# An antibody Fv against a Winslowiella transcriptional regulator

The target is a DNA-binding transcriptional regulator from Winslowiella, possibly a single domain of it: MKSEDTLDWYPAQLPPVKIILGNAILEICKLGRPINTRTLLEYLQVAQNNQKRRDDKIAMQTAIDVLRDNQRINGRL

The starting binder is this antibody Fv: VH: QVQLQQPGAEVVKPGASVRLSCKASGYTFTRHSINWVKQRPGQGLEWIGNINLRYGNTNHNEKFKSKATLTADTSSSTAYMQLSSLTSDDSAVYYCARGVGRSGALGYWGQGTTLTVSS VL: DVQMTQSPASLSVSVGETVTITCRASENVEGYLAWYQQKQGKSPQLLVYAASTLAAGVPSRFSGSGSGTQYSLKINSLQSEDFGSYYCQHQIKVPSTFGSGTKLEIK

A model of the two together, with the target as the first chain:
Amino acid sequence: MKSEDTLDWYPAQLPPVKIILGNAILEICKLGRPINTRTLLEYLQVAQNNQKRRDDKIAMQTAIDVLRDNQRINGRL
Amino acid sequence: QVQLQQPGAEVVKPGASVRLSCKASGYTFTRHSINWVKQRPGQGLEWIGNINLRYGNTNHNEKFKSKATLTADTSSSTAYMQLSSLTSDDSAVYYCARGVGRSGALGYWGQGTTLTVSS
Amino acid sequence: DVQMTQSPASLSVSVGETVTITCRASENVEGYLAWYQQKQGKSPQLLVYAASTLAAGVPSRFSGSGSGTQYSLKINSLQSEDFGSYYCQHQIKVPSTFGSGTKLEIK
Repeated sequence: MKSEDTLDWYPAQLPPVKIILGNAILEICKLGRPINTRTLLEYLQVAQNNQKRRDDKIAMQTAIDVLRDNQRINGRL
Repeated sequence: QVQLQQPGAEVVKPGASVRLSCKASGYTFTRHSINWVKQRPGQGLEWIGNINLRYGNTNHNEKFKSKATLTADTSSSTAYMQLSSLTSDDSAVYYCARGVGRSGALGYWGQGTTLTVSS
Repeated sequence: DVQMTQSPASLSVSVGETVTITCRASENVEGYLAWYQQKQGKSPQLLVYAASTLAAGVPSRFSGSGSGTQYSLKINSLQSEDFGSYYCQHQIKVPSTFGSGTKLEIK
């Protein structure tokens, strides 16, 4: 894997991304679904469609990108 | 190979503006941030700000918010920093740098542009 | 802003000695801390990121450690090419800040 596939945004985005991922896990738990990258991405992609503010859209896309980037590094995509 | 190419020197007069360039190669330019760092002679490193080309936003150290304007041209894979209202305090080496990994640590550095503000 | 207090400001040491440089942050930086080496007249080079991960090509005599607000860079068996200045940097929030630096000189 080439180095340009790895995100380098962390200093500015960590607090909203933490909240988004934490909420996603809790919602998956409420629905009784298994917690894994697939179920997290499915949830976040739906939640992304409901974002209206630019900063919220960026934070949601960042959360999705973090999960996808981790899959590329450690797994199959 | 990731490379960030900067001109070696710029000489400008007080009160003028200058646009410093940072030409990127060896990676997908629009997927990463470009950071700018100032170093006065014999002194330490100061982070000026970055431009996140993936999302199109900028972040500034408040100290430099009115001094530095960060832009990029994606068709030429070049990041720019414009410094305005130049004074002798702006004389320094200016580096561009790209982050690595999820840490955002600066793994790739240009060679720096030495800016001299002189009459 | 997060202030990075780096110590010592300078060291005069001999080849073969072991050196430890410390960096203290004014608030928790959660391991988003990097170490850089800068030789005179050159660009900084990344040594360690994420507190303890060596950058590619960095010799194993370098190691980073720490968590929270306190971090260290250790150089075992110092070589002649290791002399120069060292800086820490946090990446936890805007603005990112560097430590004031440590100048490592030959005794």

Residues are numbered sequentially along each chain. Binder residues are marked heavy or light, and unmarked residues are the target's. The site comprises a loop from Glu4 to Tyr10, helical residues from Pro11 to Lys18, and a helical surface from Arg54 to Ile73.

All structures and binding effects here are computed, not measured. Each mutant is compared with the parent sequence, the best design so far.

## The heavy-chain loops and their light-chain neighbors

We begin with heavy Gly56Leu, Asn59Tyr and Val100Asn. The old residues only graze Arg54, Ala12 and Asp8, respectively. Binding-wise, this mutant is predicted to be improved, and it becomes the parent sequence. Heavy Tyr59 hydrogen-bonds to Gln13, and heavy Arg31 gains a bond to the Asp5 backbone, while the other new side chains stay marginal. Tyrosine's longer reach may help, though no change is tested alone.

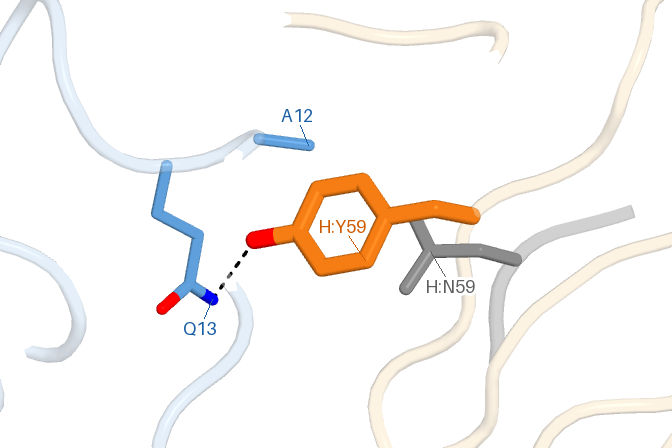
Heavy Asn59Tyr beside Ala12 and Gln13, with the old side chain gray, the new one orange and target residues blue. Dashes in these pictures mark polar contacts in a single prediction; only those that persist from model to model count as bonds in the text.

Next come heavy His32Tyr, heavy Asn57Tyr and light Val94Leu. The histidine hydrogen-bonds to Asp8 and the Thr6 backbone, the asparagine rests on Ile58, and the valine on Ala12. The way I see it, the prediction is a large loss for binding. No reliable pose emerges. Each replacement is bulkier, so crowding is plausible.

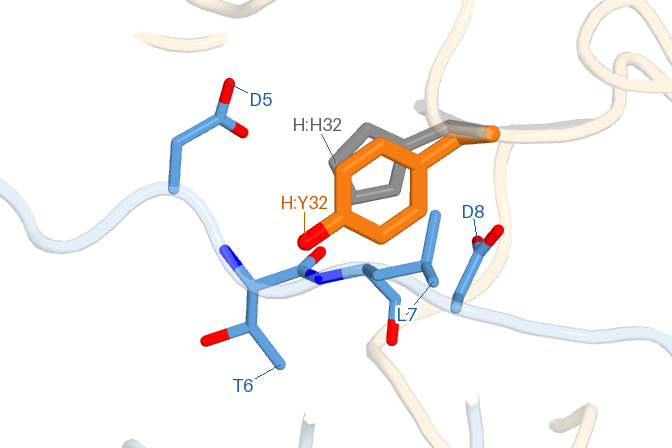
Heavy His32Tyr, overlaid on the parent's pose, near target residues Asp5 to Asp8.

Consider heavy Tyr55Arg, Leu56Glu and Arg102Glu. The tyrosine lies against Ile58 and Gln61, while the others brush Arg54 and Ile73, respectively. If these changes are introduced, binding is expected to weaken sharply. The complex cannot be modelled confidently; losing the ring's packing is one candidate cause.

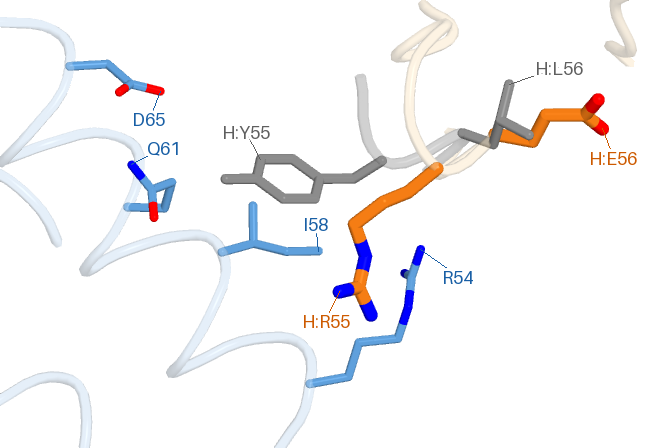
Heavy Tyr55Arg and Leu56Glu, overlaid on the parent's pose, with Arg54, Ile58, Gln61 and Asp65.

Heavy Tyr59Asn removes the Gln13 hydrogen-bond partner, and light Lys93Glu replaces a residue with no steady contact. Binding-wise, the computed result is severely impaired. The pose is uncertain. Asparagine already served in the starting design, so the charge reversal may contribute too.

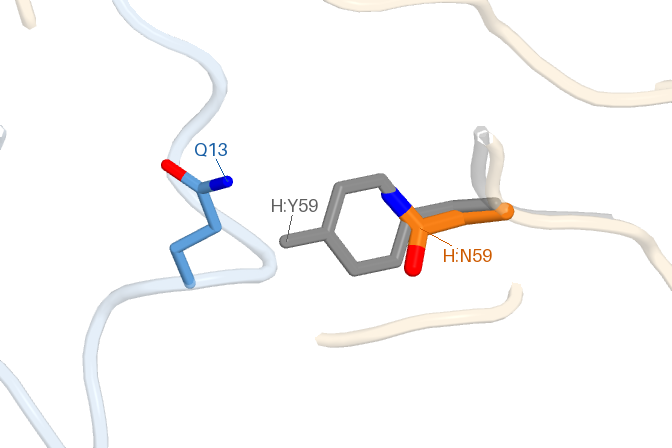
Heavy Tyr59Asn, overlaid on the parent's pose, beside Gln13.

Now take heavy Leu56Arg, heavy Ser103Gly and light Tyr32Lys. The leucine skims Arg54, the serine skims Trp9, and the tyrosine packs against Leu14. I read the prediction as a loss for binding. With no dependable pose, I can only suspect repulsion from Arg54 or poorer cover for Leu14.

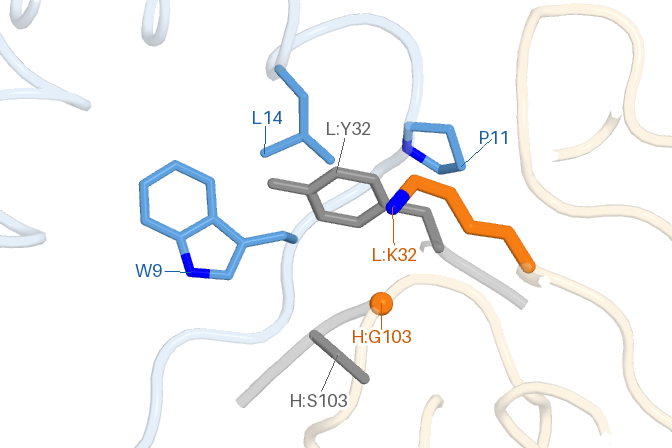
Light Tyr32Lys and heavy Ser103Gly with Trp9, Pro11 and Leu14.

Another mutant combines heavy Ser33Pro, Tyr59Arg and Gly104Ala. The serine's backbone bonds to Asp8, the tyrosine bonds to Gln13, and the glycine lies near Trp9 and Pro11. With these changes, predicted binding weakens greatly. No convincing complex forms. Proline lacks a backbone NH, which could cost the Asp8 bond.

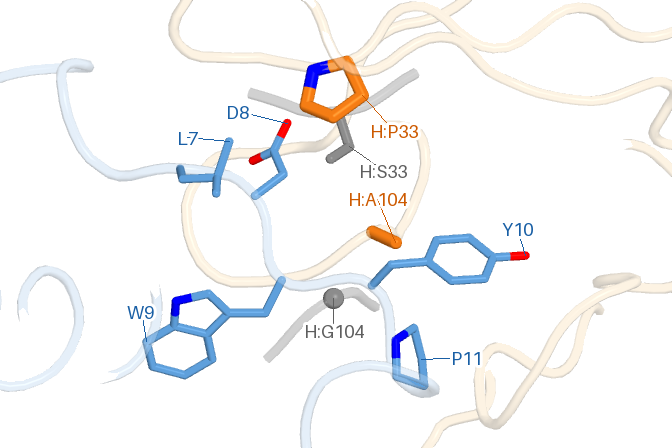
Heavy Gly104Ala and Ser33Pro along target residues Leu7 to Pro11.

Heavy Leu56Gly trims the side chain near Arg54, while light Val94Arg replaces the valine on Ala12. Binding-wise, this pair is modelled as impaired. Its placement is unresolved, but a long, charged arginine may suit that small nonpolar contact poorly.

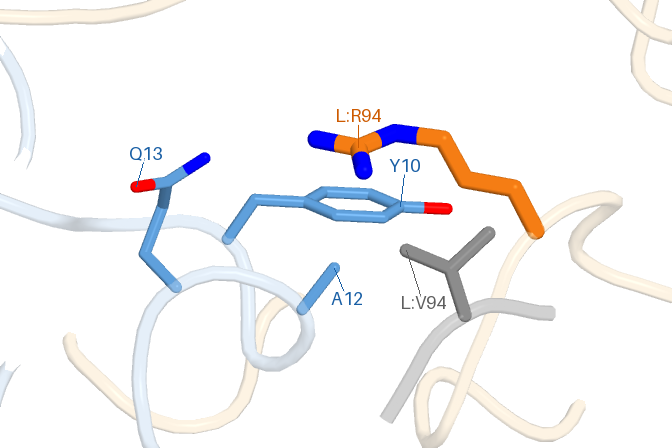
Light Val94Arg with Tyr10, Ala12 and Gln13.

## Around Asp8 and Trp9

Heavy Leu56Thr and Arg98Lys alter residues in slight contact with Arg54 and Asp8, respectively. As I see it, this is a predicted gain, and it becomes the parent sequence. Heavy Lys98 forms a salt bridge with Asp8, and the heavy Thr56 backbone bonds to Arg54. The pose shifts: heavy Asn35 engages Trp9 and heavy His32 meets Glu4, while heavy Arg31 leaves Asp5 and the like-charged Arg72. Better charge pairing may explain the gain, though both changes could contribute.

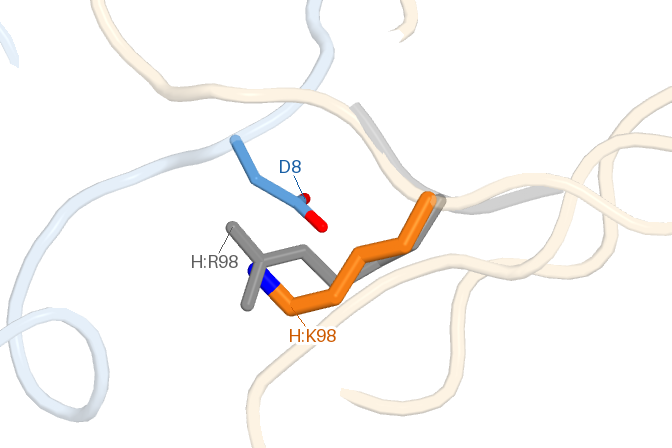
Heavy Arg98Lys beside Asp8.

We next try heavy Gly101Tyr, Ser103Thr and Leu106Tyr. The glycine runs lightly along Leu7 to Tyr10, the serine borders Tyr10, and the leucine borders Trp9. If these go in, binding is predicted to fall steeply. No trustworthy pose remains, perhaps because the added bulk keeps the two loops apart.

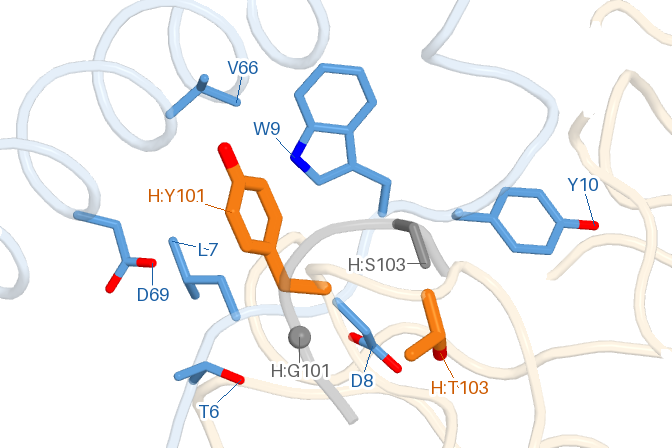
Heavy Gly101Tyr and Ser103Thr with target residues Thr6 to Tyr10, Val66 and Asp69.

Heavy Gly99Ser and light Tyr32Glu replace a glycine grazing Asp8 and the ring on Leu14. Binding-wise, the mutant is computed to be badly impaired. The serine bonds to Asp8, the glutamate still touches Leu14, and heavy Arg54 gains a salt bridge with Asp69. However, heavy His32 loses its packing on Glu4 and Asp8, and heavy Asn35 its bond to Trp9. Those losses, or a charge against leucine, may outweigh the new bonds.

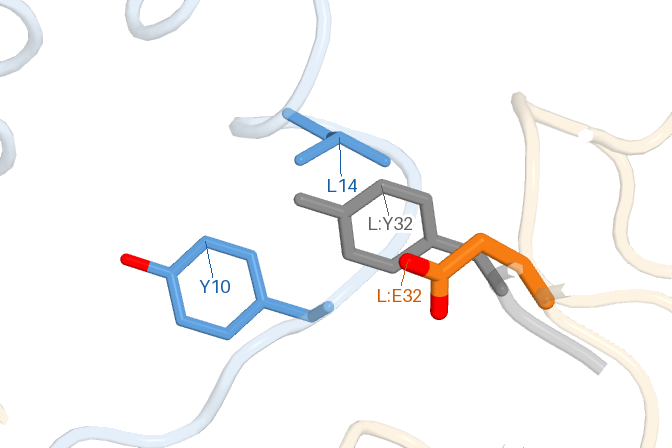
Light Tyr32Glu with Tyr10 and Leu14.

## The first and second heavy loops and the third light loop

Take heavy Ser33Asp, heavy Thr56Gly and light Lys93Asp. The serine and threonine backbones bond to Asp8 and Arg54, respectively, and the lysine brushes Pro11 and Pro15. To my eye, this is a major predicted loss. The pose is undetermined, but an aspartate beside Asp8 would plausibly be repelled.

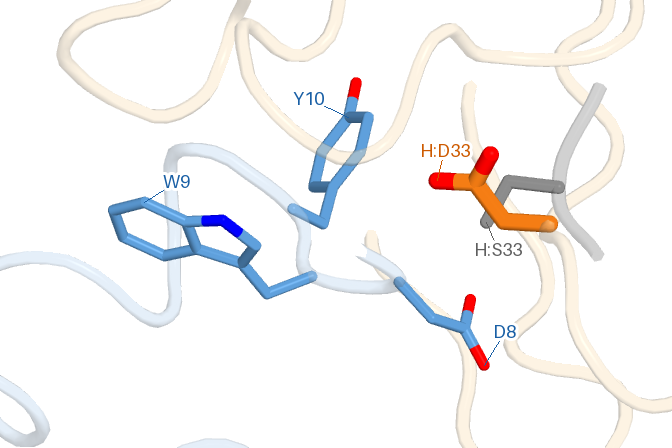
Heavy Ser33Asp with Asp8, Trp9 and Tyr10.

Heavy Tyr55Lys comes with light Ile92Val. The tyrosine packs on Ile58 and Gln61 and hydrogen-bonds to Asp65; the isoleucine loosely borders Pro11, Leu14, Pro15 and Lys18. If both are introduced, binding is expected to drop sharply. No firm pose appears. Lysine could pair with Asp65, but probably cannot replace the ring's broad surface.

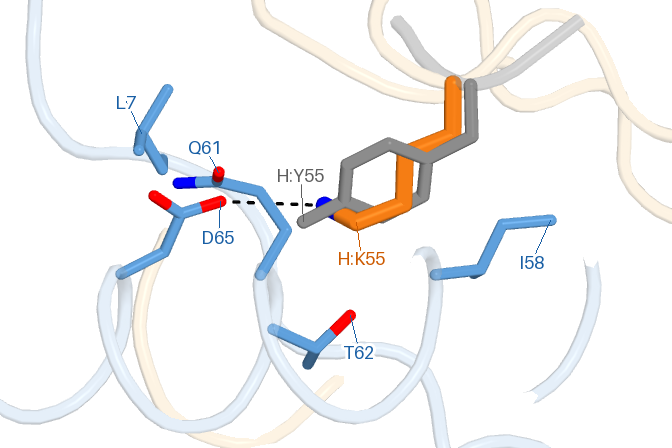
Heavy Tyr55Lys with Leu7, Ile58, Gln61, Thr62 and Asp65.

Heavy Ser33Ile and Thr56Leu again alter the residues whose backbones bond to Asp8 and Arg54. Binding-wise, the prediction is improved, and this becomes the parent sequence. The isoleucine keeps the Asp8 bond and adds packing on Asp8, Trp9 and Tyr10, while the leucine gives up the Arg54 bond. In a shifted pose, heavy Arg31 bonds to the Asp5 and Asp8 backbones, heavy Val2 replaces heavy His32 against Glu4, and heavy Asn35 leaves Trp9. Nonpolar packing against the aromatic pair is the likeliest benefit, though it is not isolated.

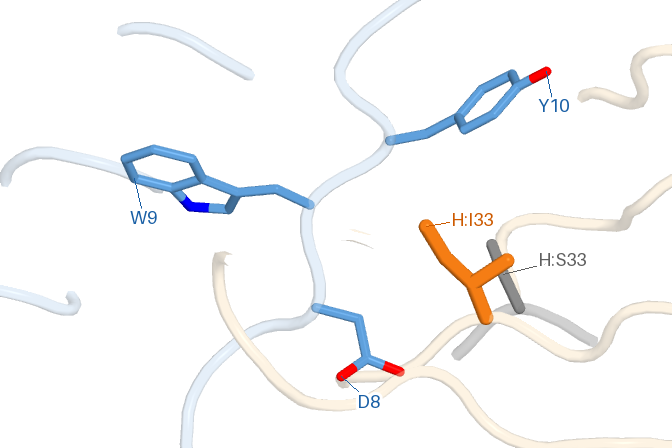
Heavy Ser33Ile with Asp8, Trp9 and Tyr10.

Heavy Leu56Asp and light Ser96Ile replace the leucine skimming Arg54 and a serine hydrogen-bonded to Tyr10. The way I see it, the models show a large loss. The aspartate's backbone bonds to Arg54 and the isoleucine packs on Pro11, but the Tyr10 bond disappears, as do heavy Arg31's bonds to Asp5 and Asp8. The new contacts apparently fail to compensate.

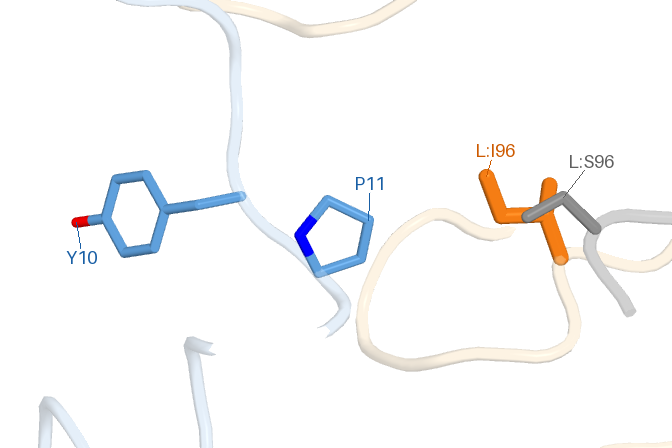
Light Ser96Ile with Tyr10 and Pro11.

## Facing Ile58, Asp8 and Glu4

Consider heavy Tyr55Leu, Gly99Arg and Tyr108Met. Heavy Tyr55 covers Ile58, Gln61 and Thr62 and bonds to Asp65, the glycine's backbone bonds to Asp8, and heavy Tyr108 rests on Glu4. With these changes, predicted binding weakens drastically. There is no credible pose. Leucine cannot make the Asp65 bond, and arginine may not fit where glycine sits.

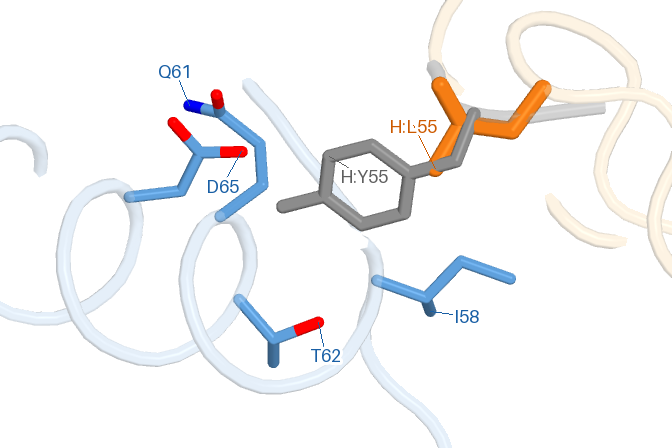
Heavy Tyr55Leu with Ile58, Gln61, Thr62 and Asp65.

Heavy Gly99Lys and Tyr108Phe revisit those contacts with Asp8 and Glu4. Binding-wise, the mutant is predicted to be severely impaired, again without a settled pose. Since phenylalanine keeps the ring, I suspect crowding by the lysine, despite its complementary charge.

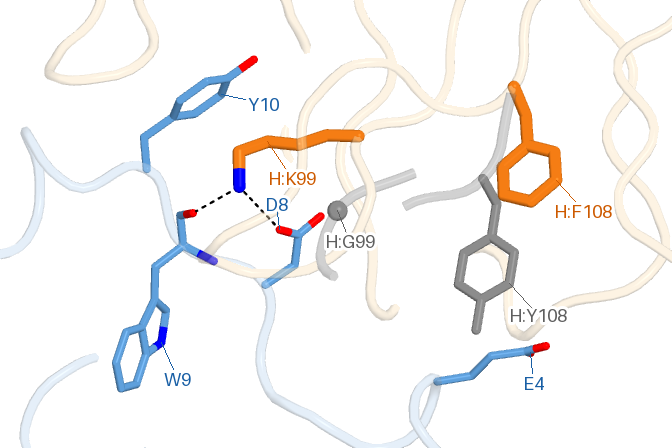
Heavy Gly99Lys and Tyr108Phe with Glu4, Asp8, Trp9 and Tyr10.

## What the target wants

The best design carries heavy Ser33Ile, Gly56Leu, Asn59Tyr, Arg98Lys and Val100Asn: VH: QVQLQQPGAEVVKPGASVRLSCKASGYTFTRHIINWVKQRPGQGLEWIGNINLRYLNTYHNEKFKSKATLTADTSSSTAYMQLSSLTSDDSAVYYCAKGNGRSGALGYWGQGTTLTVSS VL: DVQMTQSPASLSVSVGETVTITCRASENVEGYLAWYQQKQGKSPQLLVYAASTLAAGVPSRFSGSGSGTQYSLKINSLQSEDFGSYYCQHQIKVPSTFGSGTKLEIK

It is predicted to bind far better than the start, with moderate confidence in the modelled interface.

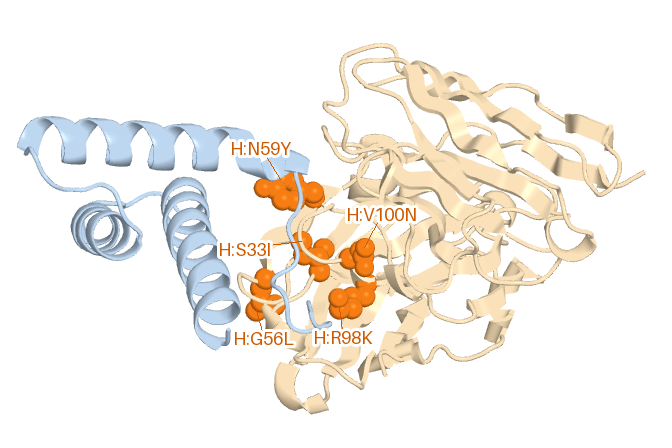
The whole final complex, target pale blue and binder pale orange, with side chains that differ from the start as orange spheres.

Because the changes come in groups, preferences at single positions remain inferences. The predictions favor surrounding Asp8 with a lysine at heavy 98, a histidine at heavy 32 and backbone hydrogen bonds, keeping glycine at heavy 99 and 101 for a close approach. Around Tyr10, they favor nonpolar isoleucine at heavy 33, tyrosine at heavy 59, compact valine at light 94 and a hydrogen-bonding serine at light 96.

On the helices, they favor tyrosine at heavy 55 for Ile58 and Asp65, and at light 32 near Pro11 and Leu14. The salt bridges from heavy Arg54 to Asp65 and light Glu30 to Lys18 appear in both starting and final designs. Heavy 56 accepts leucine or threonine.

The predictions disfavor proline or aspartate at heavy 33, acids at light 93, charged replacements for the interface tyrosines, and added bulk where the third heavy loop meets the target.